The target was Baculoviral IAP repeat-containing protein 5.1 from catfishes (Siluroidei): MSHSDVIAARFLTFDQMYSYERRLQTFADWPFREDCQCTPELMAKAGFVHCPSENEPDVACCFYCLKELEGWEPEDIPWSEHAKRSPDCGFLQMKSFDELTAIEFFRLEHGRIRNYIRKMAHMKIAYFRDEVENTSKNLRILFDIL

The starting design was an 88-residue minibinder: MENINLSALSSEEKSEIQQELIDDLVELISETLSELKKNGGSGEIIKKVFKELLPLFLKMRELFKSFGIDDDTIEKNKIEILVKVANQ

In silico complex, binder last:
């Protein structure tokens, strides 16, 4: 499954992740539970969703800004790590979801979709950049042989 | 999202959302164009990238329709966005 396919699958489910309980449920297999600051509860409160892979059981992703963090240590404070790595994240500035007006929710959800568009655009531009670089290198090698 | 009354927007709120749509789409398109030009993208590659992003732009359109902005208003905004981007 490509990283682009992973991002697309997240888009289908992350609109549900405004709910703390839904985020908390994703941490059922999270490796840090006791004697740590990065408990499932504090991870979910900080906006994270558990996004494990075969070789990376501690990957967490913010449902809103899409920042992925891994390499967690027991003393890491999830809110602090989120704010440090993604200080402009709209989730970190959000008041309680139950207190949002309709226009406040529209602005948040608009921003969430905007984050997905930017992420996908970045990935496609990076893919294009790699294809152009490889093509130029191969053409240069061919001309040098001649 | 079912917990928020999406049908209760005033005319003023709809107008404000329309302007936010125009501003955000101009910004997104301009950023993407700038990055593609920096990386040597041709017109055909630019069209290909935007074609691949289209499903996400359609999701943005669906969000605005859920807030009561009809298809004619959304289509007019696309034209305004394209004009603004073309003038950059």
């Amino acid at each position: 499954m490509s990283h682009s396919d992973v991002i697309a699958a997240r888009f289908l489910t992350f609109d549900q992740m405004y709910s703390y309980e839904r985020r908390l449920q994703t941490f059922a297999d999270w490796p840090f539970r006791e004697d740590c600051q990065c408990t499932p509860e504090l991870m979910a409160k900080a906006g994270f969703v558990h996004c494990p892979s075969e070789n990376e059981p501690d990957v967490a992703c913010c449902f809103y800004c899409l920042k992925e963090l891994e390499g967690w240590e027991p003393e890491d404070i999830p809110w602090s790590e989120h704010a440090k790595r993604s200080p402009d994240c709209g989730f970190l500035q959000m008041k309680s979801f139950d207190e949002l007006t309709a226009i406040e929710f529209f602005r948040l959800e608009h921003g969430r979709i905007r984050n997905y568009i930017r992420k996908m655009a970045h990935m496609k531009i990076a893919y294009f950049r790699d294809e152009v670089e490889n093509t130029s290198k191969n053409l240069r090698i061919l001309f040098d042989i001649l | 999202m079912e917990n928020i009354n999406l049908s209760a927007l005033s005319s003023e709120e709809k107008s404000e959302i329309q302007q936010e749509l125009i501003d955000d789409l101009v910004e997104l398109i301009s950023e993407t164009l700038s990055e593609l030009k920096k990386n040597g993208g041709s017109g055909e590659i630019i069209k290909k990238v935007f074609k691949e992003l289209l499903p996400l732009f359609l999701k943005m359109r669906e969000l605005f329709k859920s807030f009561g902005i009809d298809d004619d208003t959304i289509e007019k905004n696309k034209i305004e966005i394209l004009v603004k981007v073309a003038n950059q």

The site ran mainly along a long target helix. Its hydrophobic face stretched from Phe105 and Phe106 through Ile113, Ile117 and Met120 to Ile125 and Phe128, bordered by the positive charges of Arg107, Arg114, Arg118, Lys124 and Arg129. Target Phe11 joined in from another helix. The binder covered this strip with its first two helices and its N-terminal loop. All structures and binding outcomes here were predicted by computation, not measured.

The first design changed binder Leu36 to Ile, Gly41 to Ala and Lys59 to Arg, which our model estimated boosted binding. Ile36 in the first helix stayed against target Ile125, Arg59 in the second stayed against target Phe11, and Ala41 in the connecting loop made no lasting contact. New packing of binder Val49 on target Ile125 and binder Leu56 on target Tyr116 may have helped. No single edit could be credited, and all three were carried forward.

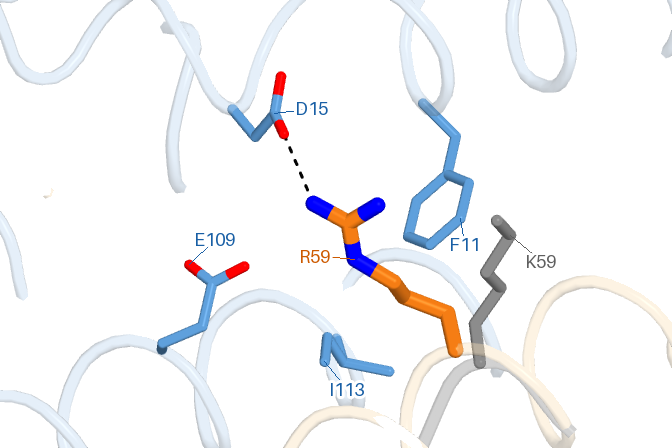
Lys59 to Arg, with the old side chain gray, the new one orange, and target Phe11, Asp15, Glu109 and Ile113 blue. Here and below, any dashes link polar atoms that lie close in one sampled model; the text goes by what most predictions agree on, which may be fewer bonds.

Phe67 to Tyr, in the binder's second helix, was predicted to weaken binding greatly. Phe67 had nestled among target Ala102, Phe105 and Phe106, whereas the variant could not be placed reliably. A hydroxyl may be costly to bury in that greasy patch, at least with the rest of the binder unchanged.

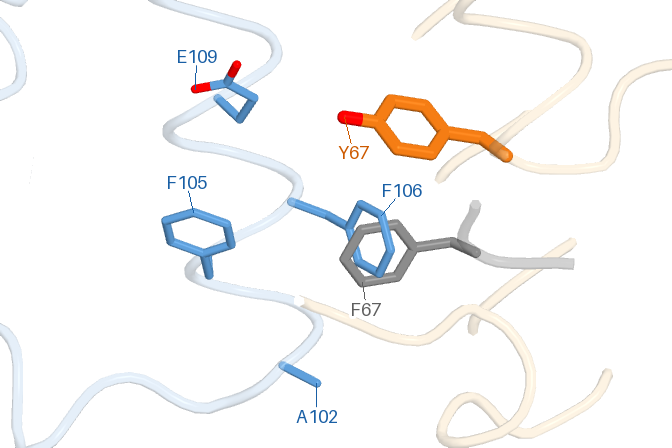
Phe67 to Tyr beside target Ala102, Phe105, Phe106 and Glu109.

Computationally, the binder carrying Glu13 to Met and Glu16 to Ile bound far less favorably than the best design so far. In the first helix, Glu13 had rested on target Ile103 and Glu16 had formed a salt bridge with target Arg107. Neither replacement found a steady partner, suggesting that hydrophobic side chains had little to gain at this edge.

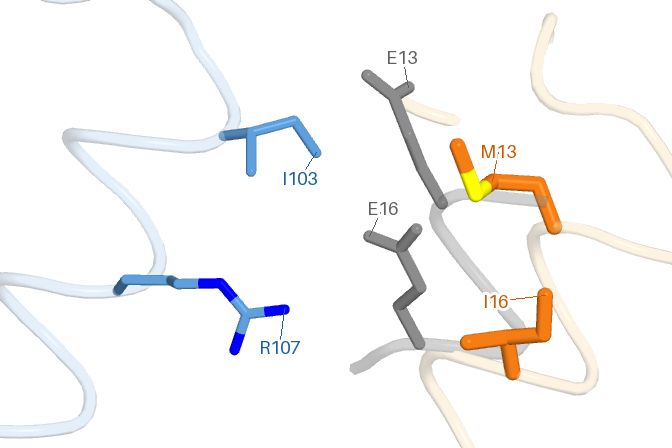
Glu13 to Met and Glu16 to Ile beside target Ile103 and Arg107.

When Asp24 to Glu, Glu31 to Asp and Phe64 to Leu were introduced, the predicted complex was much weaker. Asp24 and Glu31 had paired with target Arg114 and Arg118, while Phe64 had met target Phe106 and His110. Even conservative edits alter reach and shape, but without a trustworthy pose the cause remained unclear.

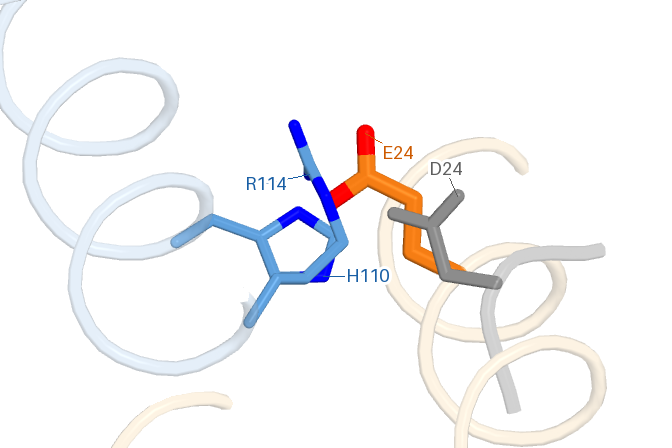
Asp24 to Glu, with the variant laid onto the earlier pose, near target His110 and Arg114.

The variant with Leu56 to Ala and Met60 to Leu was expected to bind about as tightly as the best design so far. In the second helix, Ala56 lost target Met120 but retained target Phe11, Tyr116 and Ile117, and Leu60 lost target His110 but retained target Ile113. A new hydrogen bond from binder Arg59 to the backbone of target Leu12 may have compensated. These edits were dropped, as were any that brought no improvement.

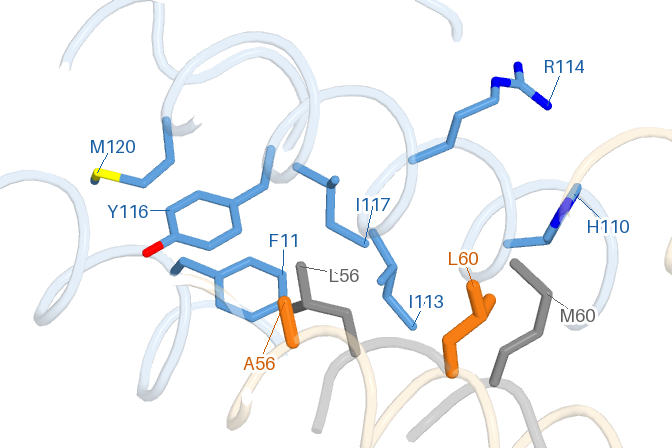
Leu56 to Ala and Met60 to Leu among target Phe11, His110, Ile113, Tyr116, Ile117 and Met120.

Leu21 to Phe, Asn39 to His and Phe67 to Tyr together left predicted binding about as it was. Phe21 made no stable contact, His39 preserved a hydrogen bond to target Arg129, and Tyr67 kept only target Phe106. Tyrosine was thus tolerated in this company, though the contacts did not explain why.

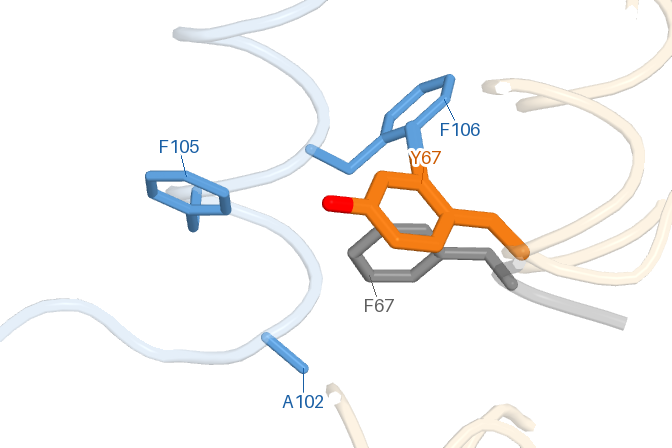
Phe67 to Tyr beside target Ala102, Phe105 and Phe106.

In the model, the binder carrying Leu28 to Asp and Leu63 to Ile bound far less well than the best design so far. Asp28 gained salt bridges to target Arg114 and Arg118 but gave up target Ile117, and Ile63 no longer reached target Glu109 or His110. The new charge pairs apparently could not repay the lost packing.

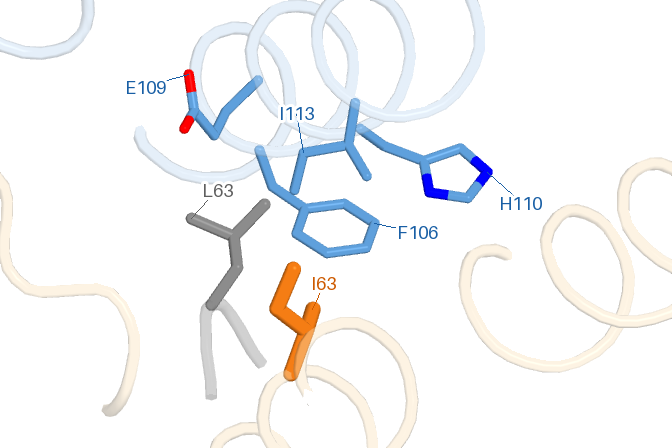
Leu63 to Ile beside target Phe106, Glu109, His110 and Ile113.

With Met1 to Trp and Leu56 to Phe introduced, the modelled complex was about as tight as before. Trp1 at the binder's tip lay on target Phe105 as methionine had, and Phe56 touched the same target residues as leucine. The larger rings found no new partners.

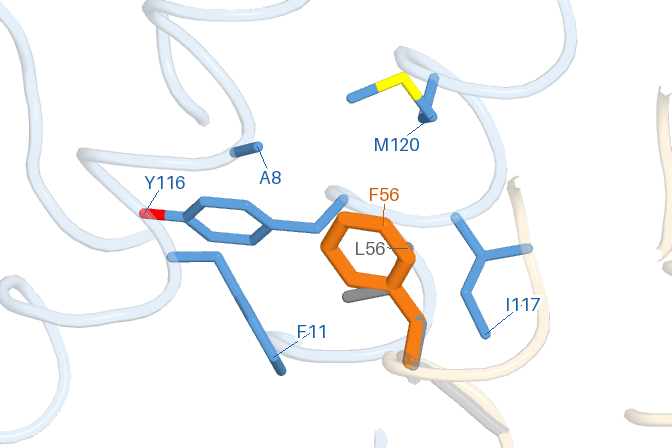
Leu56 to Phe among target Ala8, Phe11, Tyr116, Ile117 and Met120.

The variant with Ile36 to Asp and Met60 to Ser was expected to bind much less tightly than the best design so far. Asp36 paired with target Arg129, but Ser60 lost target His110 and only grazed target Ile113, and the binder shifted. Putting small polar groups against the hydrophobic strip was a plausible cause.

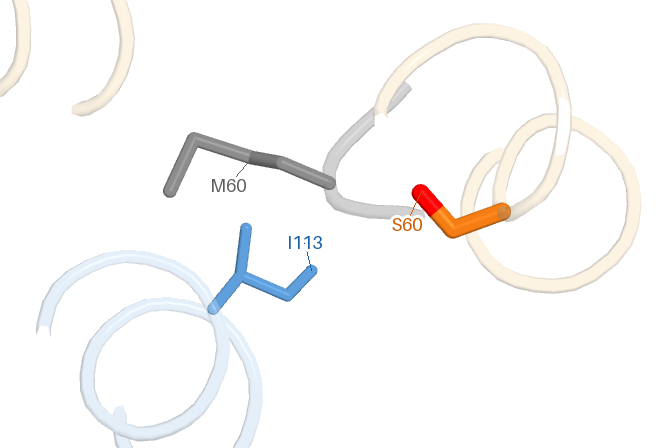
Met60 to Ser near target Ile113, with the old binder laid onto the new pose.

Our model estimated that Ile45 to Gln diminished binding. The glutamine, early in the second helix, reached target Phe128, which isoleucine had not steadily done. However, the binder moved, separating its Lys48, Val49 and Glu16 from target Phe128, Ile125 and Arg107, respectively. Those losses seemed to outweigh the local gain.

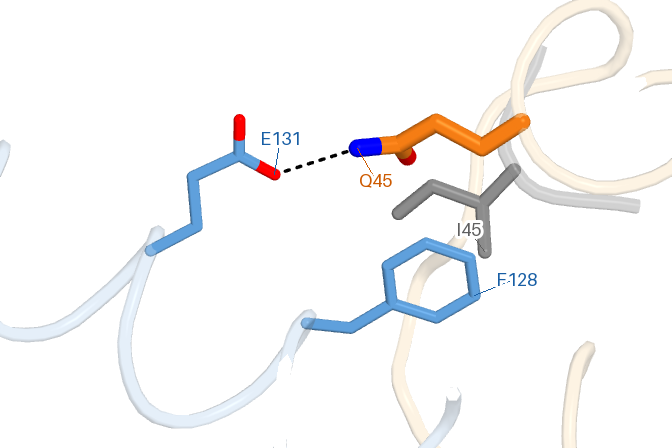
Ile45 to Gln beside target Phe128 and Glu131.

Leu6 to Thr, in the binder's N-terminal loop, strengthened predicted binding and was kept. Leucine had only brushed target Phe105, and threonine only brushed target Ile103, so the benefit was probably indirect. The binder resettled, bringing its Ile4 onto target Phe106 and its Met60 onto target Arg114, while giving up other contacts, including its Glu16 salt bridge.

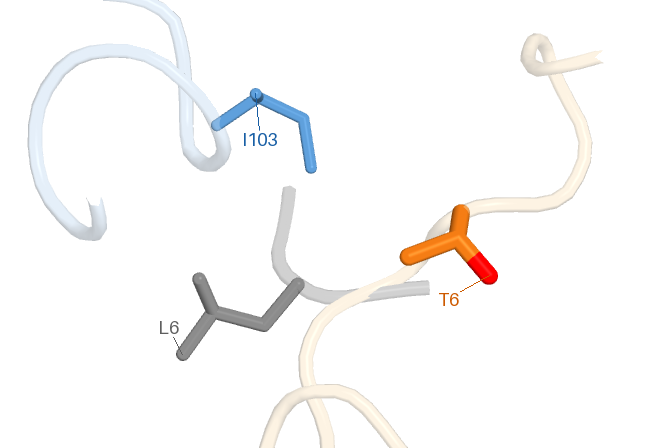
Leu6 to Thr near target Ile103, with the old binder laid onto the new pose.

Computationally, the binder carrying Leu53 to Phe and Leu56 to Ala bound more favorably than the best design so far. Phe53 kept target Met120 and traded target Ala121 for Ile117, while Ala56 retained only target Ile117. The pose shifted, and the binder's N-terminal loop gained contacts with target Ala102 and Phe105. Alanine may have made room for the ring one helical turn away, but the pair was not separated in this background. Both edits were carried forward.

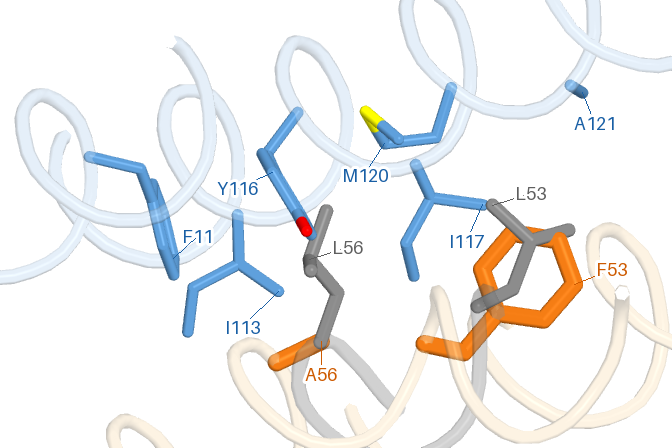
Leu53 to Phe and Leu56 to Ala among target Phe11, Ile113, Tyr116, Ile117, Met120 and Ala121.

When Ile4 to Leu, Leu21 to Val and Leu63 to Phe were introduced, the predicted complex was far weaker. Leu4 lost target Phe97, while Val21 kept its partners. Phe63 reached target Phe105 as binder Phe67 lost it, hinting that the two rings competed for space, although the other edits could share the blame.

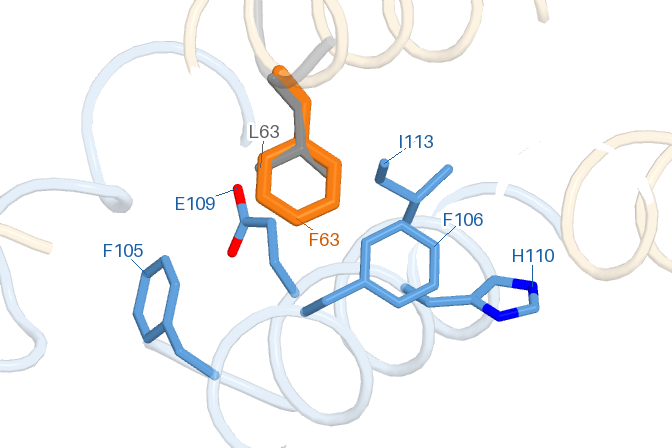
Leu63 to Phe beside target Phe105, Phe106, Glu109, His110 and Ile113.

The variant with Ile17 to Leu and Glu52 to Gln was expected to bind about as well as the best design so far. Leu17 added contacts with target Ile103 and Arg107. Gln52 still lay against target Met120 and Lys124, but the salt bridges from binder positions 52 and 16 disappeared. Gains and losses may have cancelled.

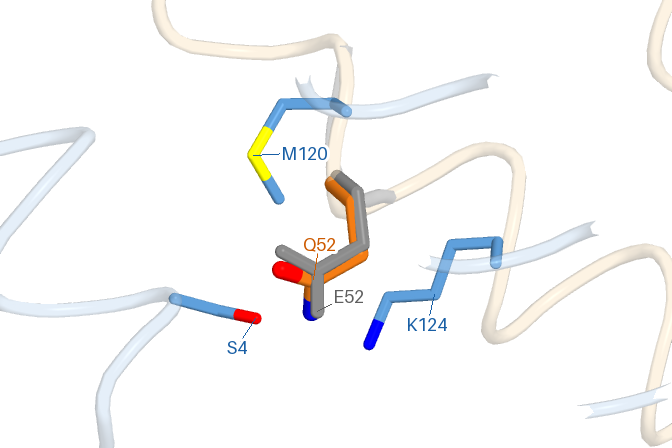
Glu52 to Gln beside target Ser4, Met120 and Lys124.

Our model estimated that Glu13 to His, Leu25 to Phe and Glu35 to Arg, all in the first helix, reduced binding. Phe25 added target Ile113, but His13 let go of target Ile103. Arg35 replaced a salt bridge to target Arg129 with a nearby like charge, probably a poor match for this basic border.

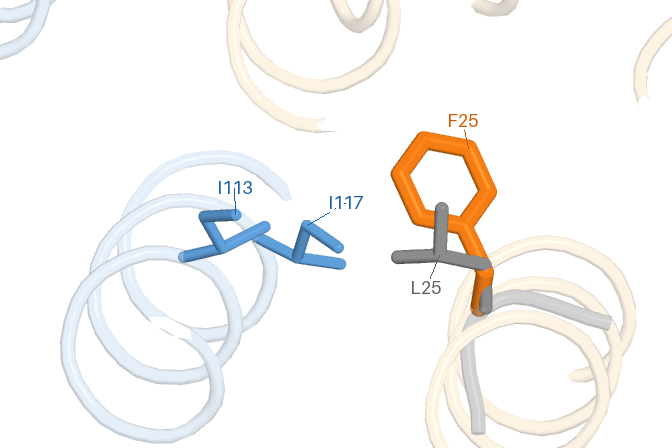
Leu25 to Phe beside target Ile113 and Ile117.

Asn39 to Ile, at the end of the binder's first helix, left predicted binding essentially unchanged. Isoleucine settled against target Phe128 and Arg129, which asparagine had only skimmed. Other contacts came and went along the helix, with no evident net benefit.

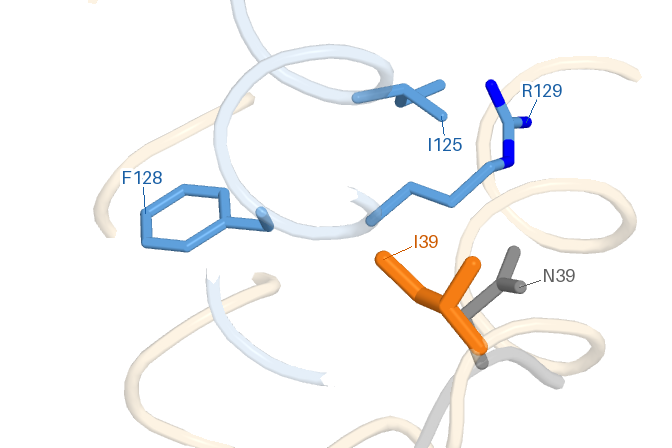
Asn39 to Ile beside target Ile125, Phe128 and Arg129.

In the model, the binder carrying Ile17 to Leu, Thr32 to Ser and Val49 to Ser bound comparably to the best design so far. Leu17 again spread onto target Ile103 and Arg107, while Ser32 and Ser49 drew back from target Ala121 and Lys124. Extra packing along the first helix may have offset the smaller side chains.

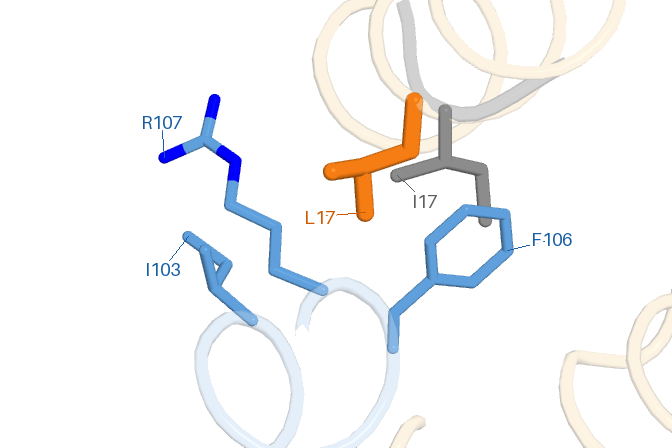
Ile17 to Leu beside target Ile103, Phe106 and Arg107.

With Glu52 to Met and Phe64 to Ile introduced, the computed complex was much weaker. Met52 could not form the salt bridge to target Lys124, Ile64 lost target Phe106, and binder Phe67 slipped off target Phe105. Since the Gln52 design had tolerated losing that bridge, disrupted aromatic packing was the likelier cause, though unproven.

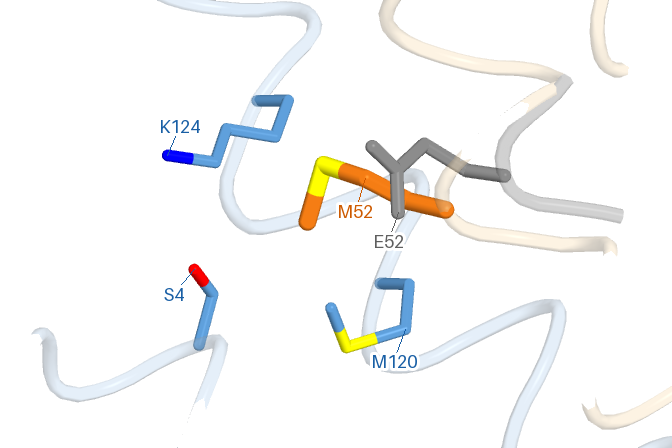
Glu52 to Met near target Ser4, Met120 and Lys124, with the old binder laid onto the new pose.

The best design overall combined Leu6 to Thr, Leu36 to Ile, Gly41 to Ala, Leu53 to Phe, Leu56 to Ala and Lys59 to Arg. It was predicted to bind far better than the start, with a confidently modelled interface.

Its sequence was: MENINTSALSSEEKSEIQQELIDDLVELISETLSEIKKNGASGEIIKKVFKEFLPAFLRMRELFKSFGIDDDTIEKNKIEILVKVANQ

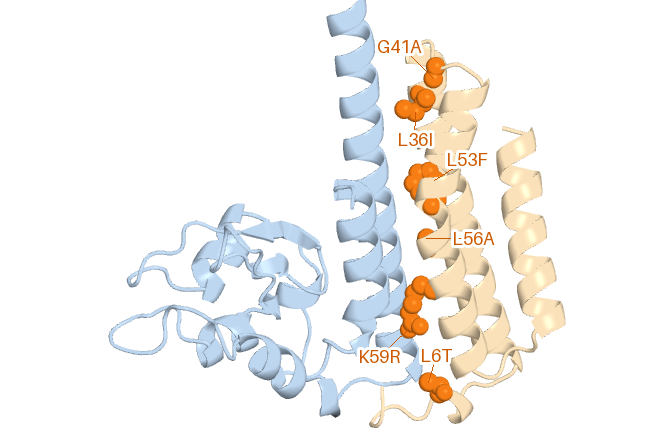
The final complex, with the target pale blue, the binder pale orange and side chains that differ from the start as orange spheres.

For this target, the predictions favored a well-fitted hydrophobic face edged with acids. Binder Ile4, Leu63, Phe64 and Phe67 gathered around target Phe105 and Phe106, and most designs that reshaped this cluster fared much worse. In the middle, binder Leu25, Leu28 and the large and small pair of Phe53 and Ala56 covered target Ile117, with position 56 accepting several sizes. At the far end, nonpolar binder Ile36 and Ile45 covered the patch at target Ile125 and Phe128.

Along the border, the favored design paired binder Glu16 and Glu20 with target Arg107, and binder Asp24, Glu35 and Glu52 with target Arg114, Arg129 and Lys124, respectively. Binder Arg59 met the target's acidic Asp15 and Glu109. Although most edits were judged in groups, the predictions argued against polar residues at binder positions 28, 36, 45 and 60, against stripping acids from the first helix, and against trading hydrophobic packing for an extra salt bridge.